Researcher: The target is a DinB-like domain-containing protein from a Chloroflexota bacterium. Its sequence, possibly a single domain, is: MARIDFVTGAPEKYSGLVDQIEQARSSLRVVVAQETEANMRLHANSEDWSAKRALAHLGVYLRLNSVFIRQIATMSDPERQPIDEEKAIEKSSFMTGSAMDLMESIDKSVDETIELLSGTPDASWGRRGSVEGVSRSLRQQVEGYSSHIQEHTEQIRMALAQN

The starting design is a 91-residue minibinder: QLLGFEDSPEFREVLKELRKEIPKELERTRNRIFAVEDEIEEAGEENEELEEELARLREKEEKLRKLLYKFMRTGTLTEEDYEEFLRVKEQ

Here is the predicted structure of the unmutated complex.
């Protein structure tokens, strides 16, 4: 019988949610790695609808929410301010650099988040933070993090199929 | 007929606002789902009103998500899609 409880501080109840993040990230990487930069940049009417623009939006989301997840896990009732996502993308190198560079930035954010959550005790998953005054638990925020990766991976697939 | 509301300068301005409004409404809906999930957990017993509200919110989220994906994929929405958004927003 395997013994996982010898790993002090490791989550047991919520390890499935951490696994979901890894699975979602792995699916995203497969999609991005199979495509040329040219295909990632194609769009019907503007850069906002290219697969790369969708990836850039996801990259901004994951960077900000990796920080917020860490704050929820380690701080008392942190609050995240709203941001202008278009300005955040403009200030980044996400659209001017390659899609693989952007994927590496996403991988870094995800790796840091997985590392944090893997060391987060089960009791801490009820800790709360707020976005624009709306409270949520660490569990709820992590589920949203994973879901956003999945949803934007599908949007990227659809944009690439439209090409 | 082919150059109706959907081709108008007014609708093009509506589309610019929808690029911001649909994601924002989707986030609000997800936040409401979080709140209702919390209430169900705190109640500790079955609550038909909360379960019905959760089901309604999940249906609203699905409709908003489908509109958003269509908008992202095509760069536009039909007048019928815009009217659907307005109806869903009121739910």
């Amino acid at each position: 019988m395997a013994r996982i409880d010898f790993v002090t501080g490791a989550p047991e109840k919520y390890s499935g949610l951490v696994d979901q993040i890894e699975q979602a990230r792995s699916s995203l990487r497969v999609v991005v790695a199979q495509e040329t930069e040219a295909n990632m940049r194609l769009h019907a009417n503007s850069e906002d609808w290219s697969a790369k623009r969708a990836l850039a939006h996801l990259g901004v989301y994951l960077r900000l929410n990796s920080v917020f997840i860490r704050q929820i896990a380690t701080m008392s009732d942190p609050e995240r301010q709203p941001i202008d996502e278009e300005k955040a993308i403009e200030k980044s190198s996400f659209m001017t650099g390659s899609a693989m560079d952007l994927m590496e930035s996403i991988d870094k954010s995800v790796d840091e988040t997985i590392e944090l959550l893997s060391g987060t005790p089960d009791a801490s998953w009820g800790r709360r933070g707020s976005v624009e005054g709306v409270s949520r638990s660490l569990r709820q925020q992590v589920e949203g993090y994973s879901s956003h990766i999945q949803e934007h991976t599908e949007q990227i697939r659809m944009a690439l199929a439209q090409n | 007929q082919l150059l109706g509301f959907e081709d108008s300068p007014e609708f093009r301005e509506v589309l610019k606002e929808l690029r911001k409004e649909i994601p924002k409404e989707l986030e609000r809906t997800r936040n409401r789902i979080f709140a209702v999930e919390d209430e169900i957990e705190e109640a500790g017993e079955e609550n038909e009103e909360l379960e019905e509200e959760l089901a309604r919110l999940r249906e609203k989220e699905e409709k908003l998500r489908k509109l958003l994906y269509k908008f992202m994929r095509t760069g536009t929405l039909t007048e019928e899609d815009y009217e659907e958004f307005l109806r869903v927003k009121e739910q």

Where does it sit?

Modeller: Its helix 2 lies against the target's strand residues R128, V134 and R136 and helical Q140, and also reaches loop residue D48. Its helix 3 meets the target's helical stretch from E151 to Q162. All structures and binding effects here are computed rather than measured.

Researcher: What's the predicted effect of M72W on binding?

Modeller: Positive, strongly so. In binder helix 3, methionine rests against the target's W49 and Q155. With tryptophan the pose shifts: the ring meets target E151, H152, Q155 and M158, and its backbone hydrogen-bonds to Q162. Binder R19 also gains contact with target E47. The broad ring probably covers this helical surface better. M72W is carried forward.

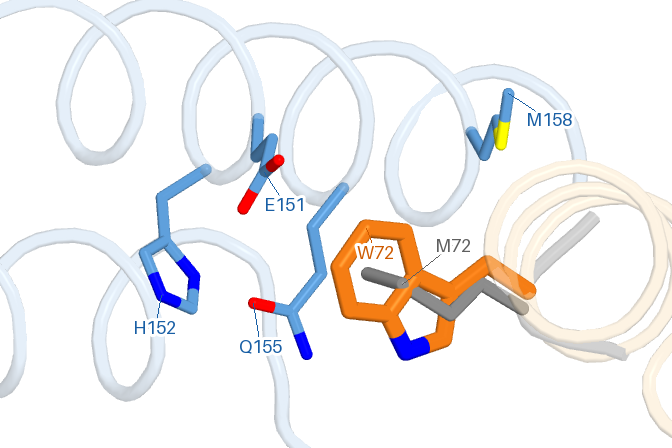
M72W with target E151, H152, Q155 and M158, the old binder laid onto the new pose; the old side chain is gray, the new one orange and target residues blue. Here and below, any dashes link polar atoms that lie close in one sampled model; only those that persist from model to model count as bonds in the text.

Researcher: How would you characterise the impact of Y69K on the bound state?

Modeller: It is predicted to be destabilised. The helix 3 tyrosine lies against target E154 and M158, whereas lysine only grazes M158. A positive charge near glutamates apparently cannot replace the ring's packing. Y69 stays.

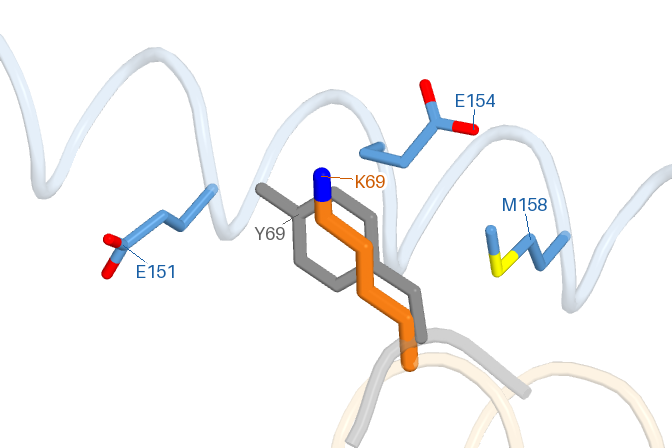
Y69K with target E151, E154 and M158.

Researcher: Would R19N help or hurt the interaction?

Modeller: Hurt, by prediction. From helix 2, arginine leans on target E47 and forms a salt bridge with D48. Asparagine loses both and just brushes target W49. It is probably too short, and lacks the charge, to hold this acidic loop, so R19 stays.

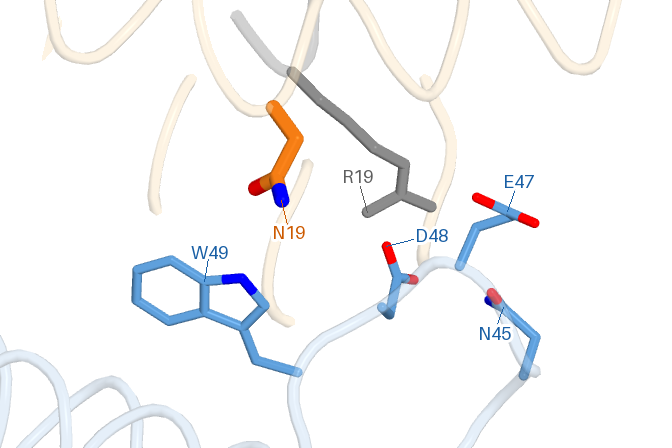
R19N with target N45, E47, D48 and W49.

Researcher: Briefly: R30L+T74Y and binding?

Modeller: The pair is predicted to impair it severely and is dropped. Beforehand, R30 in helix 2 forms a salt bridge with target E151, and T74 in helix 3 hardly reaches target Q162. The mutant cannot be placed reliably, so its contacts are unknown. Losing the bridge is a plausible cause, but neither mutation is tested alone.

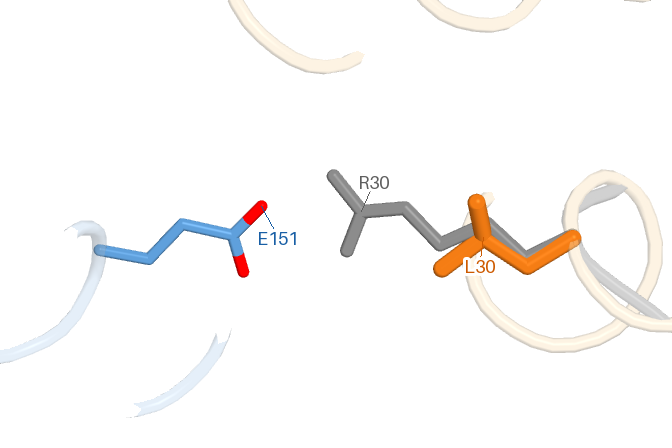
R30L with target E151, the mutant laid onto the earlier design's pose.

Researcher: Rank F34R against the best design so far: which binds more strongly?

Modeller: The best design so far, by a wide predicted margin. Both residues at this helix 2 position touch target Q140 and hydrogen-bond to it through their backbone. Arginine also presses against target R136, and the two positive charges likely repel. F34 stays.

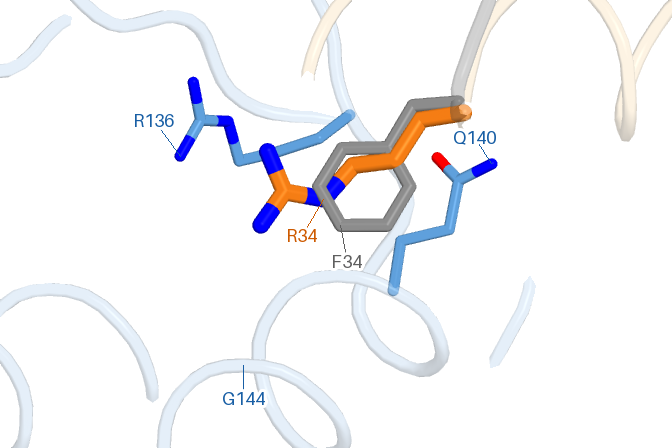
F34R with target R136, Q140 and G144.

Researcher: What's the expected effect of W72L on binding?

Modeller: Very negative. Tryptophan's contacts along the target helix vanish, leucine finds no lasting partner, and binder R19 loses target E47. Being hydrophobic seems insufficient here without the ring's size and shape. W72 stays.

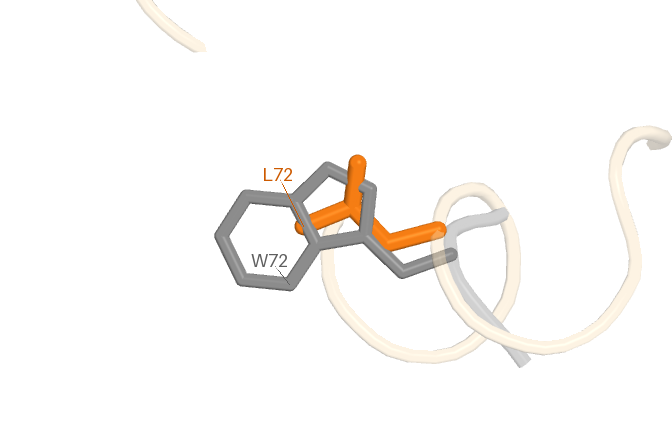
W72L, the old binder laid onto the new pose, with no target residue near enough to draw.

Researcher: What does W72K do to the bound state?

Modeller: It greatly destabilises it in the prediction. Lysine lies against target W49 instead of the helical patch that tryptophan covers. Binder R65 gains contact with target E151, but binder E61 brings a like charge near that glutamate, and R19 again loses target E47. A long, thin side chain appears no substitute for the ring, so it is set aside.

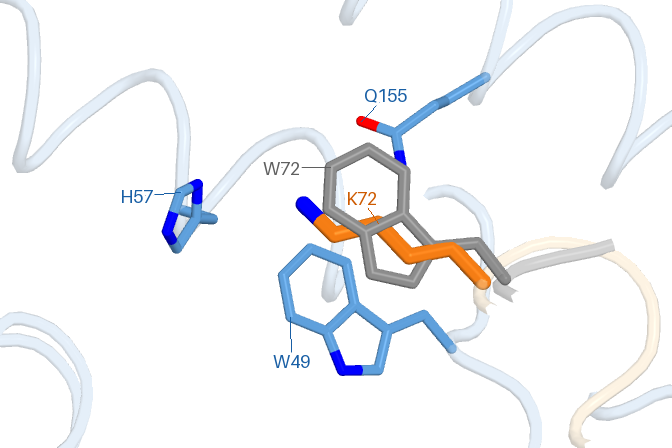
W72K with target W49, H57 and Q155, the old binder laid onto the new pose.

Researcher: Would D38E help or hurt?

Modeller: It is predicted to hurt a lot. In helix 2, aspartate makes a salt bridge with target R128 and a hydrogen bond to Q140. Glutamate keeps the bridge and rests on R128, but loses the hydrogen bond. Neighbouring binder E37 loses its bridge to target R139, though it also escapes the like charge of E143. The extra methylene probably upsets a closely spaced polar network. D38 stays.

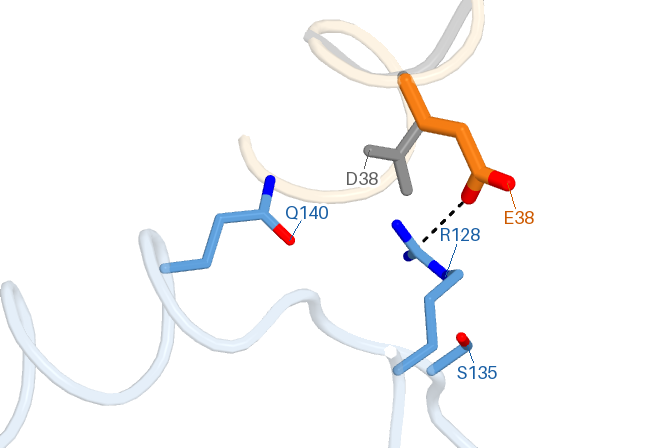
D38E with target R128, S135 and Q140.

Researcher: Briefly: N31D and binding?

Modeller: No appreciable effect is predicted. Either residue at this helix 2 position sits against target V134, and the hydrogen bond to target R136 becomes a salt bridge. The cost of stripping water from the new charge may offset its attraction. N31 stays.

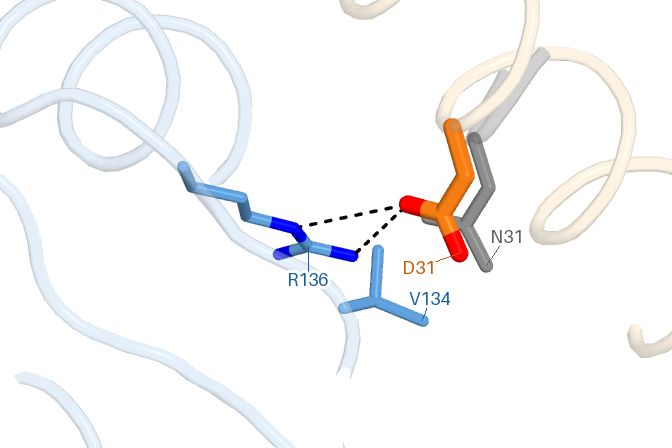
N31D with target V134 and R136.

Researcher: Which binds more strongly, R73Y or the best design so far?

Modeller: The best design so far is predicted to, so R73 stays. Both residues contact target M158 from helix 3, and the mutant adds a hydrogen bond from its backbone to target Q162. These contacts don't explain the decline.

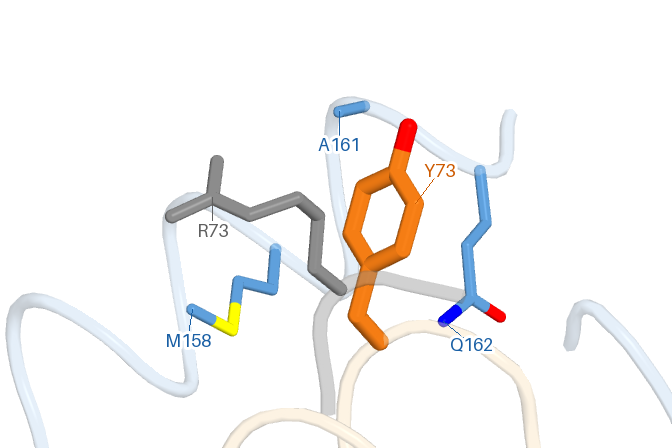
R73Y with target M158, A161 and Q162.

Researcher: What's the computed effect of F34Y on binding?

Modeller: Positive. Tyrosine keeps phenylalanine's packing and backbone hydrogen bond with target Q140, and adds contact with target R136 and a hydrogen bond to Q140's own backbone. An uncharged ring with a polar tip likely suits this spot, reaching R136 without the repulsion arginine brings. F34Y joins M72W in the best design so far.

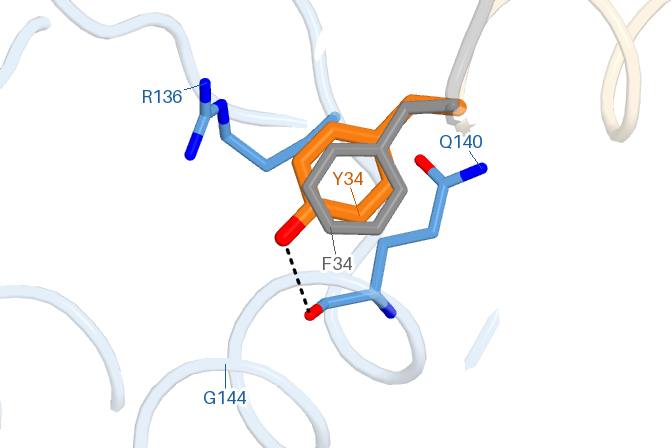
F34Y with target R136, Q140 and G144.

Researcher: How would you characterise the impact of K16N+W72N on the bound state?

Modeller: Destabilised, as modelled. Position 16 in helix 2 loses a faint contact with target E47. N72 trades tryptophan's helical patch for target W49, with packing and a hydrogen bond between backbones. The pose shifts: binder R19 leaves the acidic loop, and Y34 loses its bond to target Q140's backbone. Binder R65 gains packing with target E151, but binder E27 and E61 approach target E132 and E151, respectively. Losing the ring would fit the other mutants at 72, though K16N may contribute. Neither is kept.

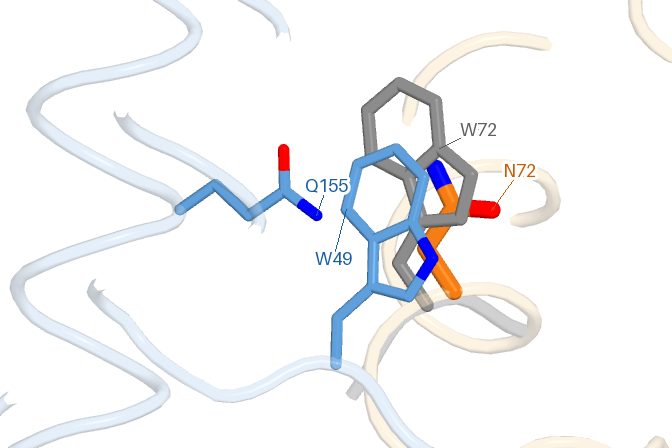
W72N with target W49 and Q155, the old binder laid onto the new pose.

Researcher: Would F11W help or hurt the interaction?

Modeller: Neither, really, in the prediction. This helix 2 position makes no persistent target contact with either ring. Binder Y34 loses its bond to target Q140's backbone and W72 its contact with target E151, suggesting neither is essential. F11 stays.

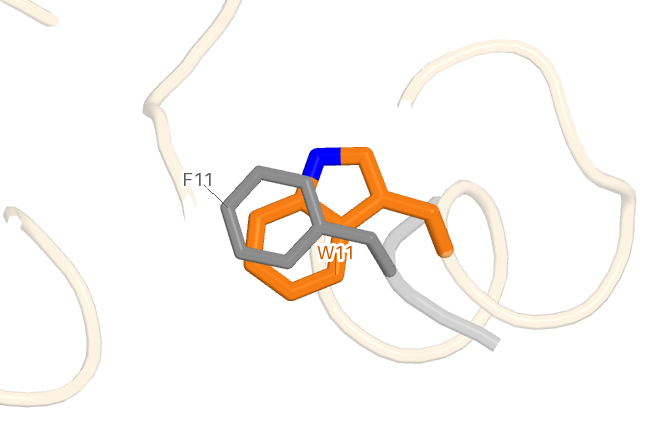
F11W, with no target residue near enough to draw.

Researcher: Briefly: R73E and binding?

Modeller: Essentially no predicted effect, and R73 stays. Glutamate still lies against target M158, but lacks the backbone hydrogen bond to target Q162 that arginine makes in the current design. Neither that bond nor a positive charge seems decisive here.

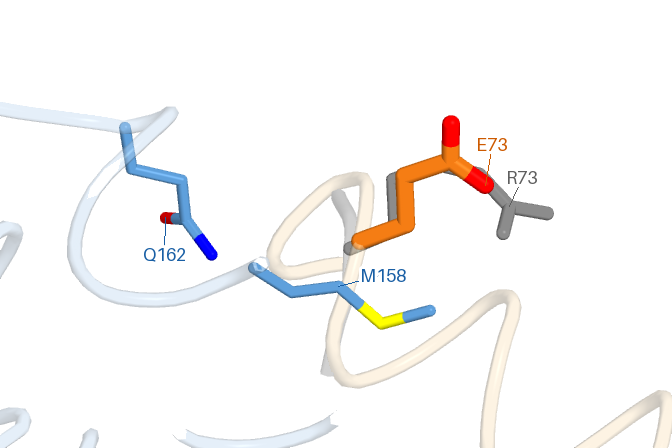
R73E with target M158 and Q162.

Researcher: With Y34 present, how does D38E rank against the best design so far?

Modeller: The design with aspartate is predicted to bind more strongly, and is kept. Glutamate again holds target R128 but gives up the hydrogen bond to Q140. Binder Y34 loses its bond to that residue's backbone, Y69 loses target E151, and E37 moves away from target E143. The shorter acid seems to fit better in both backgrounds.

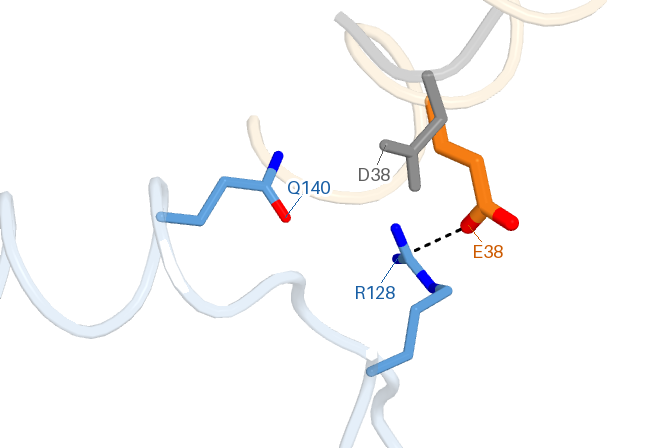
D38E with target R128 and Q140.

Researcher: What's the predicted effect of R65L+K66A on binding?

Modeller: Positive. In helix 3, R65's salt bridge with target E151 gives way to leucine packing against the same residue. Position 66 has no stable target contact before or after, and binder Y34's bond to target Q140's backbone disappears. Leucine may suit the glutamate's carbon chain, and alanine may steady the helix, but their shares cannot be separated. Both are carried forward.

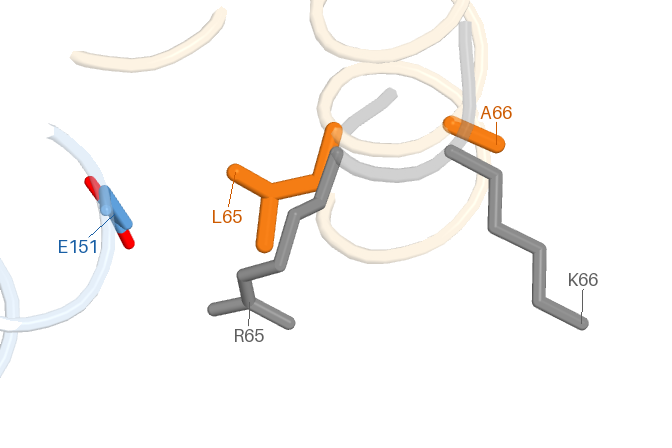
R65L+K66A with target E151.

Researcher: How does N31P affect the bound state?

Modeller: It is expected to destabilise it. Proline still touches target V134 but cannot make asparagine's hydrogen bond to target R136. Lacking a backbone amide hydrogen, it may also distort helix 2. N31 stays.

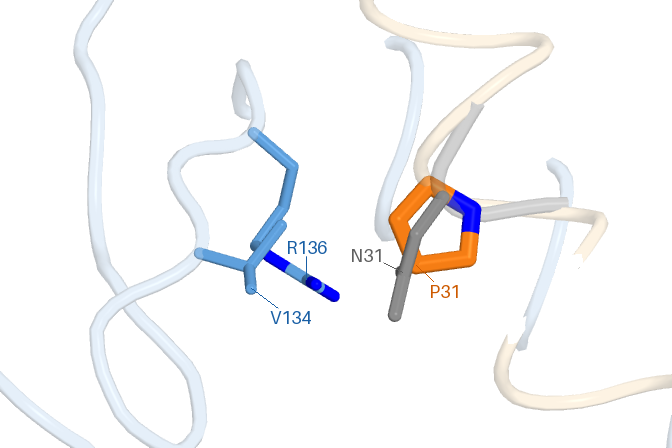
N31P with target V134 and R136.

Researcher: Would R32K+E42D help or hurt?

Modeller: Neither, as predicted. Both helix 2 positions keep their charge, and neither engages the target consistently before or after, which probably explains the indifference. The pair is not adopted.

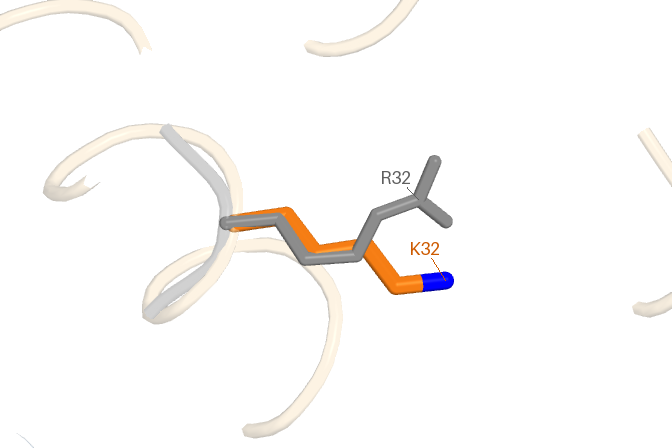
R32K, with no target residue near enough to draw.

Researcher: Which design is best overall?

Modeller: The one with F34Y+R65L+K66A+M72W, which is predicted to bind far better than the start and has a confidently modelled interface. Its sequence is: QLLGFEDSPEFREVLKELRKEIPKELERTRNRIYAVEDEIEEAGEENEELEEELARLREKEEKLLALLYKFWRTGTLTEEDYEEFLRVKEQ

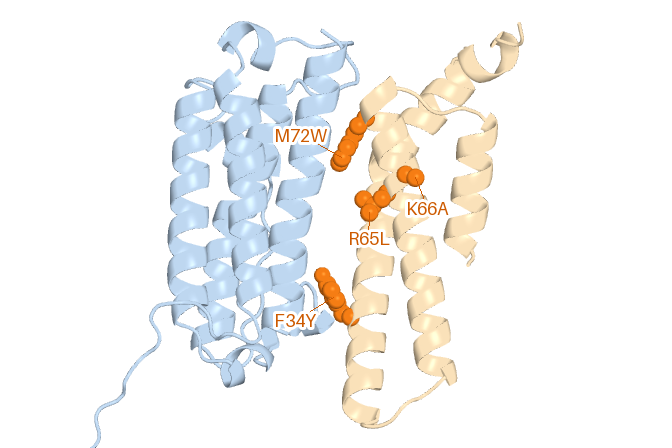
The whole final complex, with the target pale blue, the binder pale orange and side chains that differ from the start as orange spheres.

Researcher: So what does this target want from a binder?

Modeller: On binder helix 3, the predictions favor tryptophan at 72 against target E151, H152 and Q155, supported by tyrosine at 69 over target E154 and M158. Leucine at 65 and alanine at 66 are favored as a pair, while 73 accepts arginine or glutamate.

On helix 2, they favor arginine at 19 for the target's acidic loop, tyrosine at 34 beside target R136 and Q140, and the short aspartate at 38 linking target R128 and Q140. Position 31 suits asparagine or aspartate as a partner for target R136. Binder R30 and E37 form salt bridges with target E151 and R139, respectively, though neither is tested alone.

The predictions argue against leucine or lysine at 72, lysine at 69, tyrosine at 73, asparagine at 19, a positive charge at 34, a longer acid at 38, proline at 31, and the pairs R30L+T74Y and K16N+W72N. Conservative changes away from the interface are expected to offer little.